The surface this binder covered was a mostly helical patch on a DUF7344 domain-containing protein from Halostella. Leucines, a phenylalanine and a methionine formed a greasy strip there, bordered by arginines, an aspartate and a serine.

The target sequence: MTVRNALHAGVRDIPGERTMDELFDVLSHRYRRHALVALRNRDGPTALADLAVDVAERETDEPSDENLKELAREIEISLYHVHVPKLADAEFVEFDRDRNTVRIHDGTTQSV

The starting design, a 64-residue minibinder: MSEAELLDIAIRMLDLLDRELARRGLPSYAELSPEAQRAKRAAFRRTPGEPGIDEAIRILRRFQ

Computed backbone of the complex, before any changes:
Amino acid sequence: MTVRNALHAGVRDIPGERTMDELFDVLSHRYRRHALVALRNRDGPTALADLAVDVAERETDEPSDENLKELAREIEISLYHVHVPKLADAEFVEFDRDRNTVRIHDGTTQSV
Amino acid sequence: MSEAELLDIAIRMLDLLDRELARRGLPSYAELSPEAQRAKRAAFRRTPGEPGIDEAIRILRRFQ
């Protein structure tokens, strides 16, 4: 039984130590945290490049167009290869690799 | 507690932690050793029902 299934079924038990450990692991990197916050503020799928800009804006206190663009490009690469797959494996987001878009996971993963 | 509320608490806690680490010129949470990361997770679980943000900050200060 996953944490999401337990919450959906109305189970009153607090998530176990392993579930909390998994949560803190998924959230350990600030790019993943920034990405989740950014995605919650958007309606529907978000292009990975746009998500990377949002994350880059949260990374810097001194935004300039050139610094932000370069940082966003680096962040997009890491989102694609590392962070978005990790978020998707934990079922926090859905990653459409064909469209290169990401969206908040709605709690139903079945595509059938 | 809903999954969304739990997520928000954990995000806020780790963001505050990373801000404090950055202010001190220290590695971010993700760059900490596995032992240091486990200590942060353990501190969060040791205070159930209490906001973990202030406690996590206090524990981090003791790692200095």

Every structure and every change in binding described here was predicted, not measured.

At the start, the binder's first helix laid Leu6, Leu7, Ala10, Ile11 and Leu14 along the strip around target Leu23, Phe24 and Leu27, while its aspartates paired with target Arg33 and Arg40. A loop and the second helix added further contacts. Each mutant was made from the best binder so far, the incumbent, and compared with it.

The first mutant changed tyrosine 29 to valine and lysine 40 to valine. The loop tyrosine had rested on target Ser28, while the lysine, in the second helix, had no lasting contact. The pair improved predicted affinity and was kept. The binder shifted, and both valines reached target Phe24, with Val29 still against Ser28. Extra cover for that aromatic ring may have helped, though neither edit was tested alone.

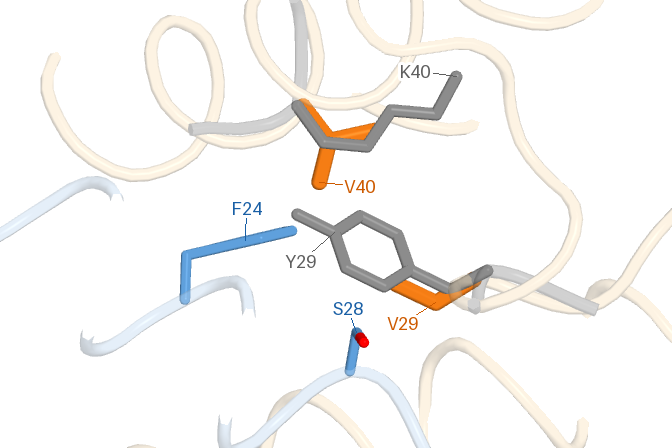
Tyrosine 29 to valine and lysine 40 to valine near target Phe24 and Ser28, with the old binder laid onto the new pose, old side chains gray, new ones orange and target residues blue. Each close-up shows one of several predicted models, with close polar atoms joined by dashes; the text counts only contacts that most of the models share.

Next came alanine 10 to isoleucine and isoleucine 59 to arginine. In the incumbent, the alanine only grazed target Leu27, and position 59, in the third helix, had no settled partner. These edits appeared to leave predicted affinity higher, and both were carried forward. Binder Ile10 lay against target Leu23, Phe24 and Leu27, while Arg59 stayed out of the interface. A larger hydrocarbon filling space over the strip is the likelier explanation, although the arginine could have acted indirectly.

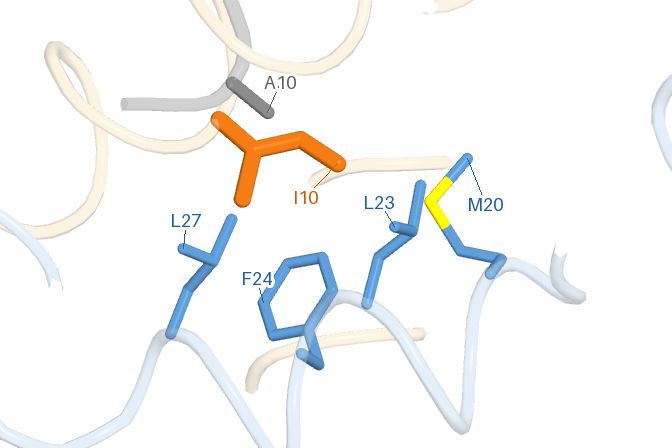
Alanine 10 to isoleucine among target Met20, Leu23, Phe24 and Leu27.

Leucine 7 to isoleucine was paired with arginine 41 to isoleucine. The leucine had touched target Phe92, and the arginine, in the second helix, had leaned on target Phe24 and formed a salt bridge with Asp21. With these edits the modelled complex strengthened, and the mutant became the incumbent. Binder Ile7 spanned target Leu23, Leu27 and Phe92, and Ile41 met target Met20, Asp21 and Phe24. Broader nonpolar contact may have outweighed the lost charge pair.

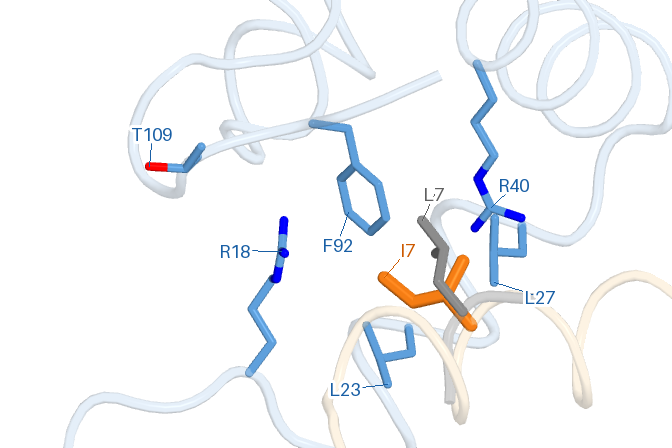
Leucine 7 to isoleucine, with target Leu23, Leu27 and Phe92.

Valine 29 to tyrosine and isoleucine 41 to arginine restored two starting residues. The valine had been touching target Ser28, and the isoleucine target Met20, Asp21 and Phe24. Predicted binding improved, and both reversions stayed. Binder Arg41 regained its salt bridge to target Asp21, and Tyr29 and Ala30 settled against target Ser28, although Ala30 lost a backbone hydrogen bond there. The earlier gains may therefore have owed more to the partner edits at positions 40 and 7: a successful pair can carry a passenger.

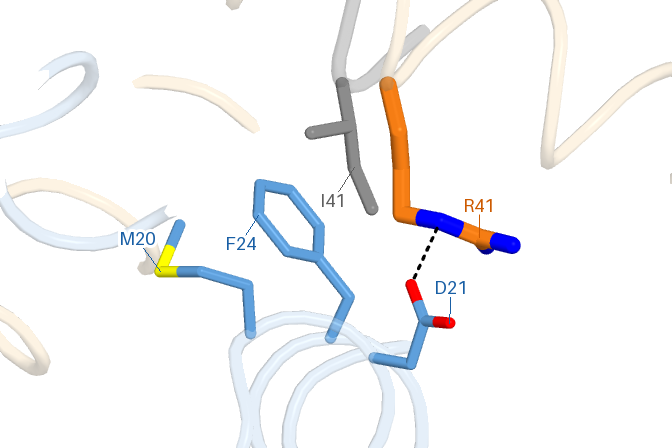
Isoleucine 41 to arginine beside target Met20, Asp21 and Phe24.

Another mutant combined leucine 14 to glutamate with proline 48 to glutamine. The leucine had nestled against target Phe24, Leu27 and Arg33, and the loop proline against target Arg4. Set against the incumbent, its computed binding was far worse, and it was dropped. Binder Glu14 formed a salt bridge with target Arg33 but let go of both hydrophobic residues, while Gln48 moved to target Thr2 and Val3. The charge pair probably could not repay the cost of putting a carboxylate on the greasy strip, though losing the rigid proline may also have hurt.

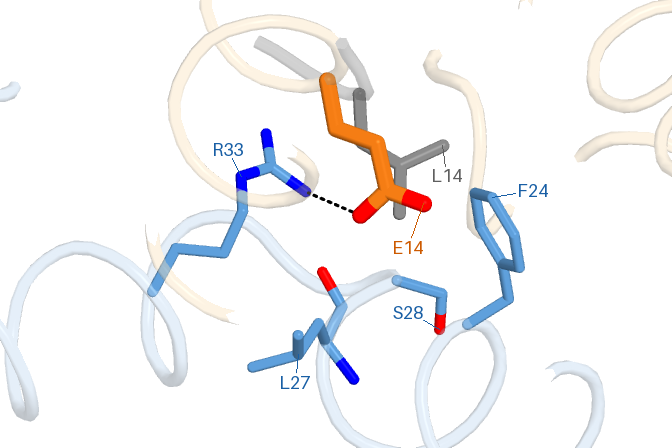
Leucine 14 to glutamate, with target Phe24, Leu27, Ser28 and Arg33.

Glutamate 3 to aspartate and aspartate 8 to leucine altered two first-helix acids, which had formed salt bridges with target Arg18 and Arg40 respectively. The mutant roughly matched the incumbent in predicted binding, and a tie left the incumbent in place. Binder Asp3 just brushed target Thr108, Leu8 lay along target Arg40, and Leu6 picked up target Ile14. Both bridges were gone, suggesting that they were worth little or that the new packing made up for them.

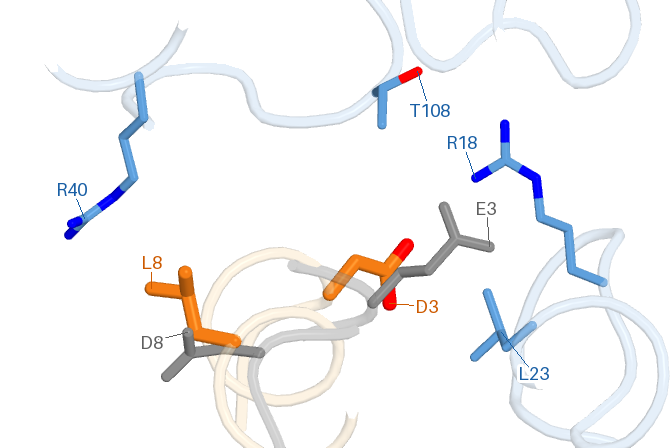
Glutamate 3 to aspartate and aspartate 8 to leucine near target Arg18, Arg40 and Thr108.

Methionine 1 to proline came with aspartate 15 to threonine. The methionine had touched the target's own Met1 and Ala6, and the aspartate had paired with target Arg33. The edits left predicted affinity about as it was. The proline made no lasting contact and binder Leu6 slipped off target Leu23, but Thr15 hydrogen-bonded to target Arg33. A neutral partner perhaps sufficed because binder Asp18 was also available to that arginine.

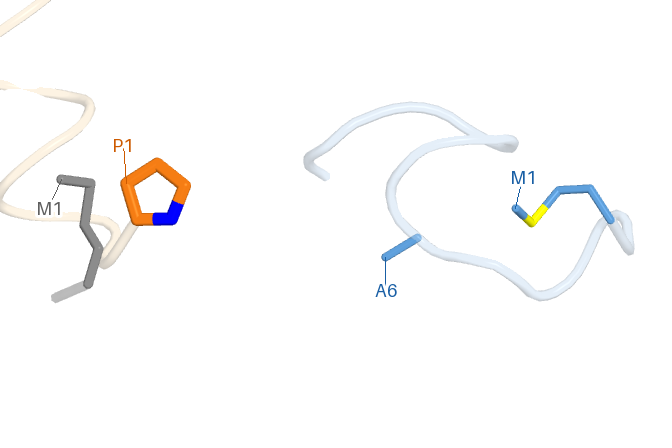
Methionine 1 to proline beside target Met1 and Ala6.

Glutamate 3 to tryptophan was then tried with alanine 4 to serine. The glutamate had paired with target Arg18, while the alanine had skimmed target Arg40 and the loop from Thr108 to Gln110. Predicted affinity seemed to stay where it was. Binder Trp3 lay on target Thr19, Leu23 and Thr108, and Ser4 remained marginal. Swapping a salt bridge for aromatic packing looked like an even trade.

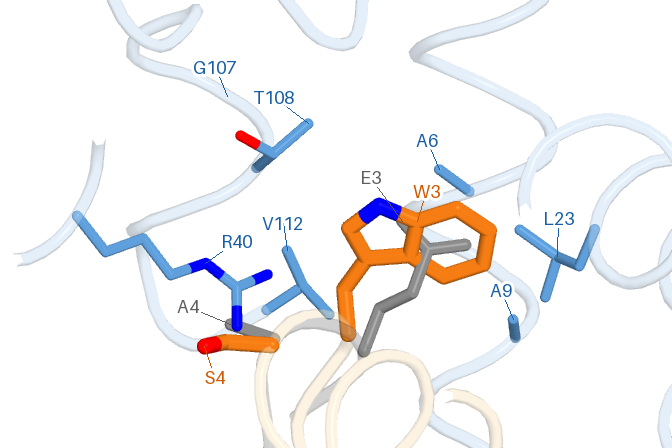
Glutamate 3 to tryptophan and alanine 4 to serine, with target Leu23, Arg40 and Thr108.

Tyrosine 29 to leucine and arginine 45 to methionine replaced residues that had rested on target Ser28 and Val11 respectively. Owing to this pair, the modelled complex weakened sharply. Binder Leu29 scarcely reached target Ser28 and Arg33, and Met45, in the second helix, found no stable partner. Binder Ala30 also lost target Ser28, and Leu6 lost target Met20. Leucine may have seated the loop poorly, but the two edits could not be separated.

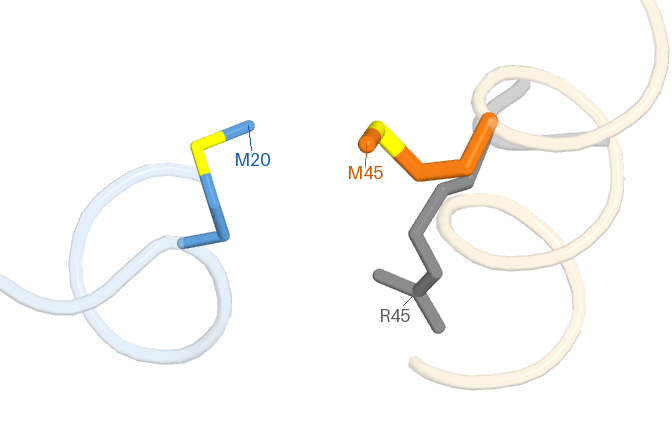
Arginine 45 to methionine near target Met20, with the old binder laid onto the new pose.

The next mutant carried isoleucine 9 to valine and arginine 45 to isoleucine, at positions that had touched target Val3 and Val11. Predicted binding was preserved, without a gain. Binder Val9 kept hold of target Val3, and Ile45 met target His8. Arginine thus seemed dispensable at 45, which pointed toward the loop edit as the cause of the previous loss.

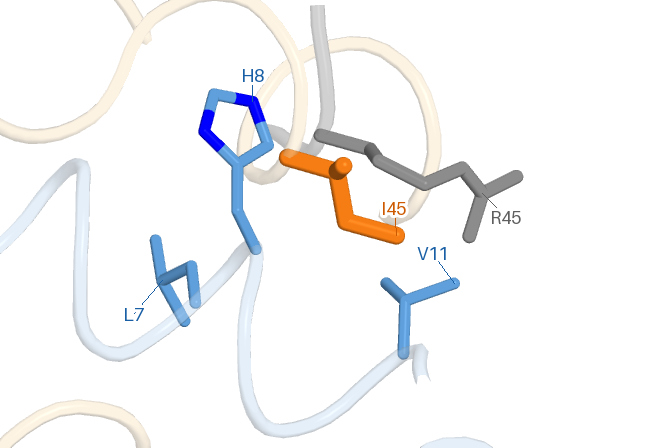
Arginine 45 to isoleucine beside target Leu7, His8 and Val11.

Isoleucine 7 to leucine was combined with arginine 41 to glutamine. The isoleucine had contacted target Leu23, Leu27 and Phe92, and the arginine target Asp21 and Phe24. This mutant's computed binding was judged equivalent to the incumbent's. Binder Leu7 kept target Leu27 and Phe92, and Gln41 stayed on target Phe24 without the salt bridge. Neither that bridge nor the exact branching at position 7 appeared essential.

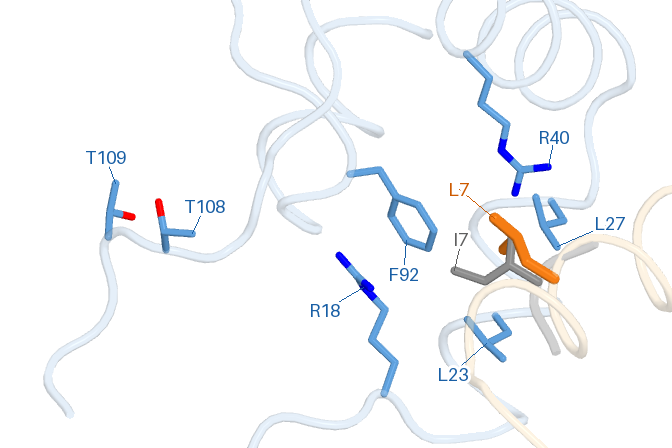
Isoleucine 7 to leucine among target Leu23, Leu27 and Phe92.

Isoleucine 9 to valine returned alongside isoleucine 10 to leucine. Position 9 had touched target Val3, and position 10 target Leu23, Phe24 and Leu27. In predicted binding, the pair drew level with the incumbent. Binder Leu10 held the same partners and added target Met20, while Val9 loosened on target Val3. Either large aliphatic side chain apparently suited position 10.

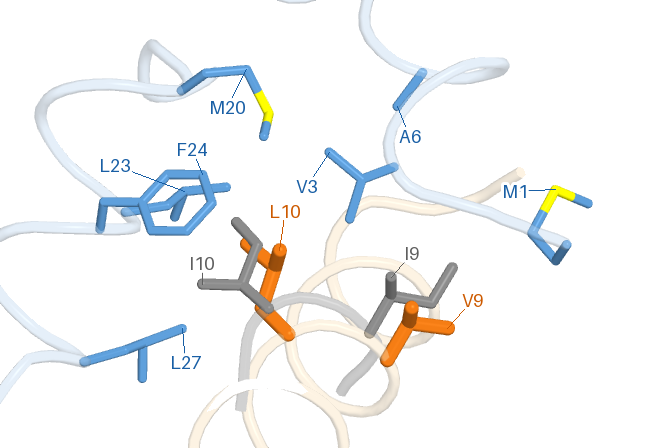
Isoleucine 10 to leucine and isoleucine 9 to valine, with target Val3, Met20, Leu23, Phe24 and Leu27.

Isoleucine 7 to leucine was also paired with isoleucine 11 to tyrosine. The former had lain on target Leu23, Leu27 and Phe92, the latter on target Leu27, Arg33 and Val37. These edits weakened predicted affinity. Binder Leu7 kept its partners, whereas Tyr11 exchanged target Arg33 for Leu36. Since leucine had been tolerated at 7 before, the tyrosine was the likelier cause, perhaps because its bulky, polar-tipped ring fitted this spot poorly.

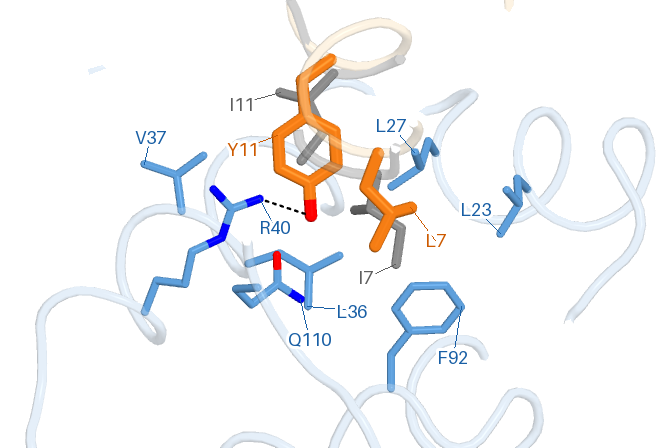
Isoleucine 7 to leucine and isoleucine 11 to tyrosine near target Leu27, Leu36, Val37 and Phe92.

Leucine 14 to methionine came with tyrosine 29 to glycine. The leucine had covered target Phe24, Leu27 and Arg33, and the tyrosine target Ser28. The pair appeared to leave predicted affinity far lower. Binder Met14 retained only target Arg33. The loop rearranged: Gly29 made a backbone hydrogen bond to target Arg30, Ala30 left target Ser28 and His29, and binder Glu31 paired with target Arg32 but approached the like-charged Asp25. Binder Phe44 also lost target Phe24. Poorer cover of the strip and a more flexible loop could each have contributed.

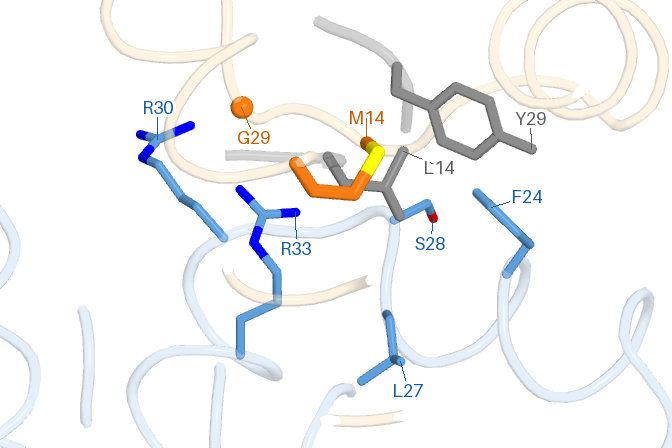
Leucine 14 to methionine and tyrosine 29 to glycine, with target Phe24, Leu27, Ser28, Arg30 and Arg33.

Glutamate 3 to arginine and arginine 45 to lysine changed the partners of target Arg18 and Val11. Binding was predicted to hold steady. Binder Arg3 made only glancing contact with target Leu23, Ala90 and Phe92, as did Lys45 with target Glu17. That even a charge reversal was tolerated suggested little depended on position 3.

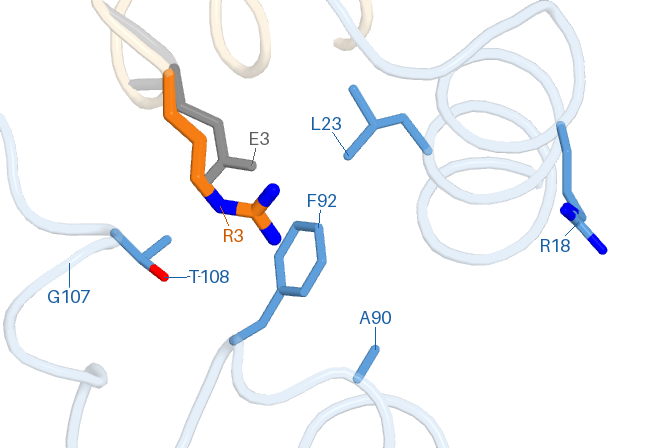
Glutamate 3 to arginine near target Arg18, Leu23, Ala90 and Phe92.

Isoleucine 7 to valine and isoleucine 11 to valine shortened two side chains that shared target Leu27, the first also touching Leu23 and Phe92 and the second Arg33 and Val37. Against the incumbent, computed binding came out about equal. Binder Val7 gave up target Leu23 and Val11 gave up target Val37, but both stayed on target Leu27, which may have been enough.

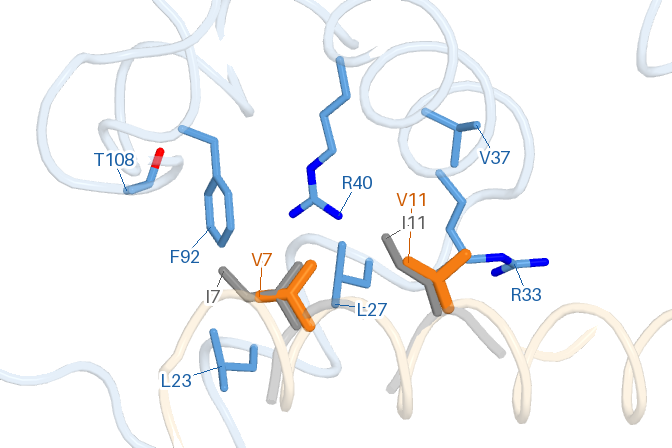
Isoleucine 7 to valine and isoleucine 11 to valine, with target Leu23, Leu27, Arg33, Val37 and Phe92.

The best design overall was therefore the fourth mutant: MSEAELIDIIIRMLDLLDRELARRGLPSYAELSPEAQRAVRAAFRRTPGEPGIDEAIRRLRRFQ

It differed from the start by leucine 7 to isoleucine, alanine 10 to isoleucine, lysine 40 to valine and isoleucine 59 to arginine. Its predicted binding was far better than the starting design's, and its interface was modelled with confidence.

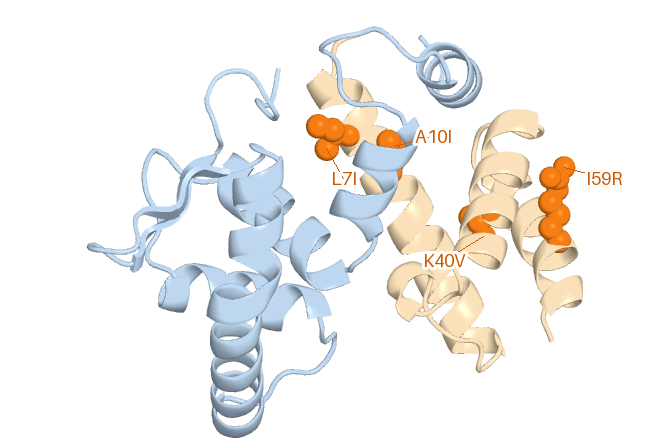
The whole final complex, with the target pale blue, the binder pale orange and the side chains that differ from the start as orange spheres.

For this target, the predictions favored a helix presenting aliphatic side chains at binder positions 6, 7, 10, 11 and 14 to the strip around target Leu23, Phe24 and Leu27. Isoleucine or leucine served at 10, isoleucine or valine at 11, any of the three at 7, and leucine at 14. Around that core, the best design set binder Tyr29 on target Ser28, Arg41 and Phe44 on target Phe24, and aspartates beside target Arg33 and Arg40. The individual salt bridges that were altered seemed negotiable, and positions 3 and 45 accepted varied chemistry. With the caution that every edit came in a pair, the predictions argued against glutamate or methionine at 14, tyrosine at 11, and leucine or glycine at 29.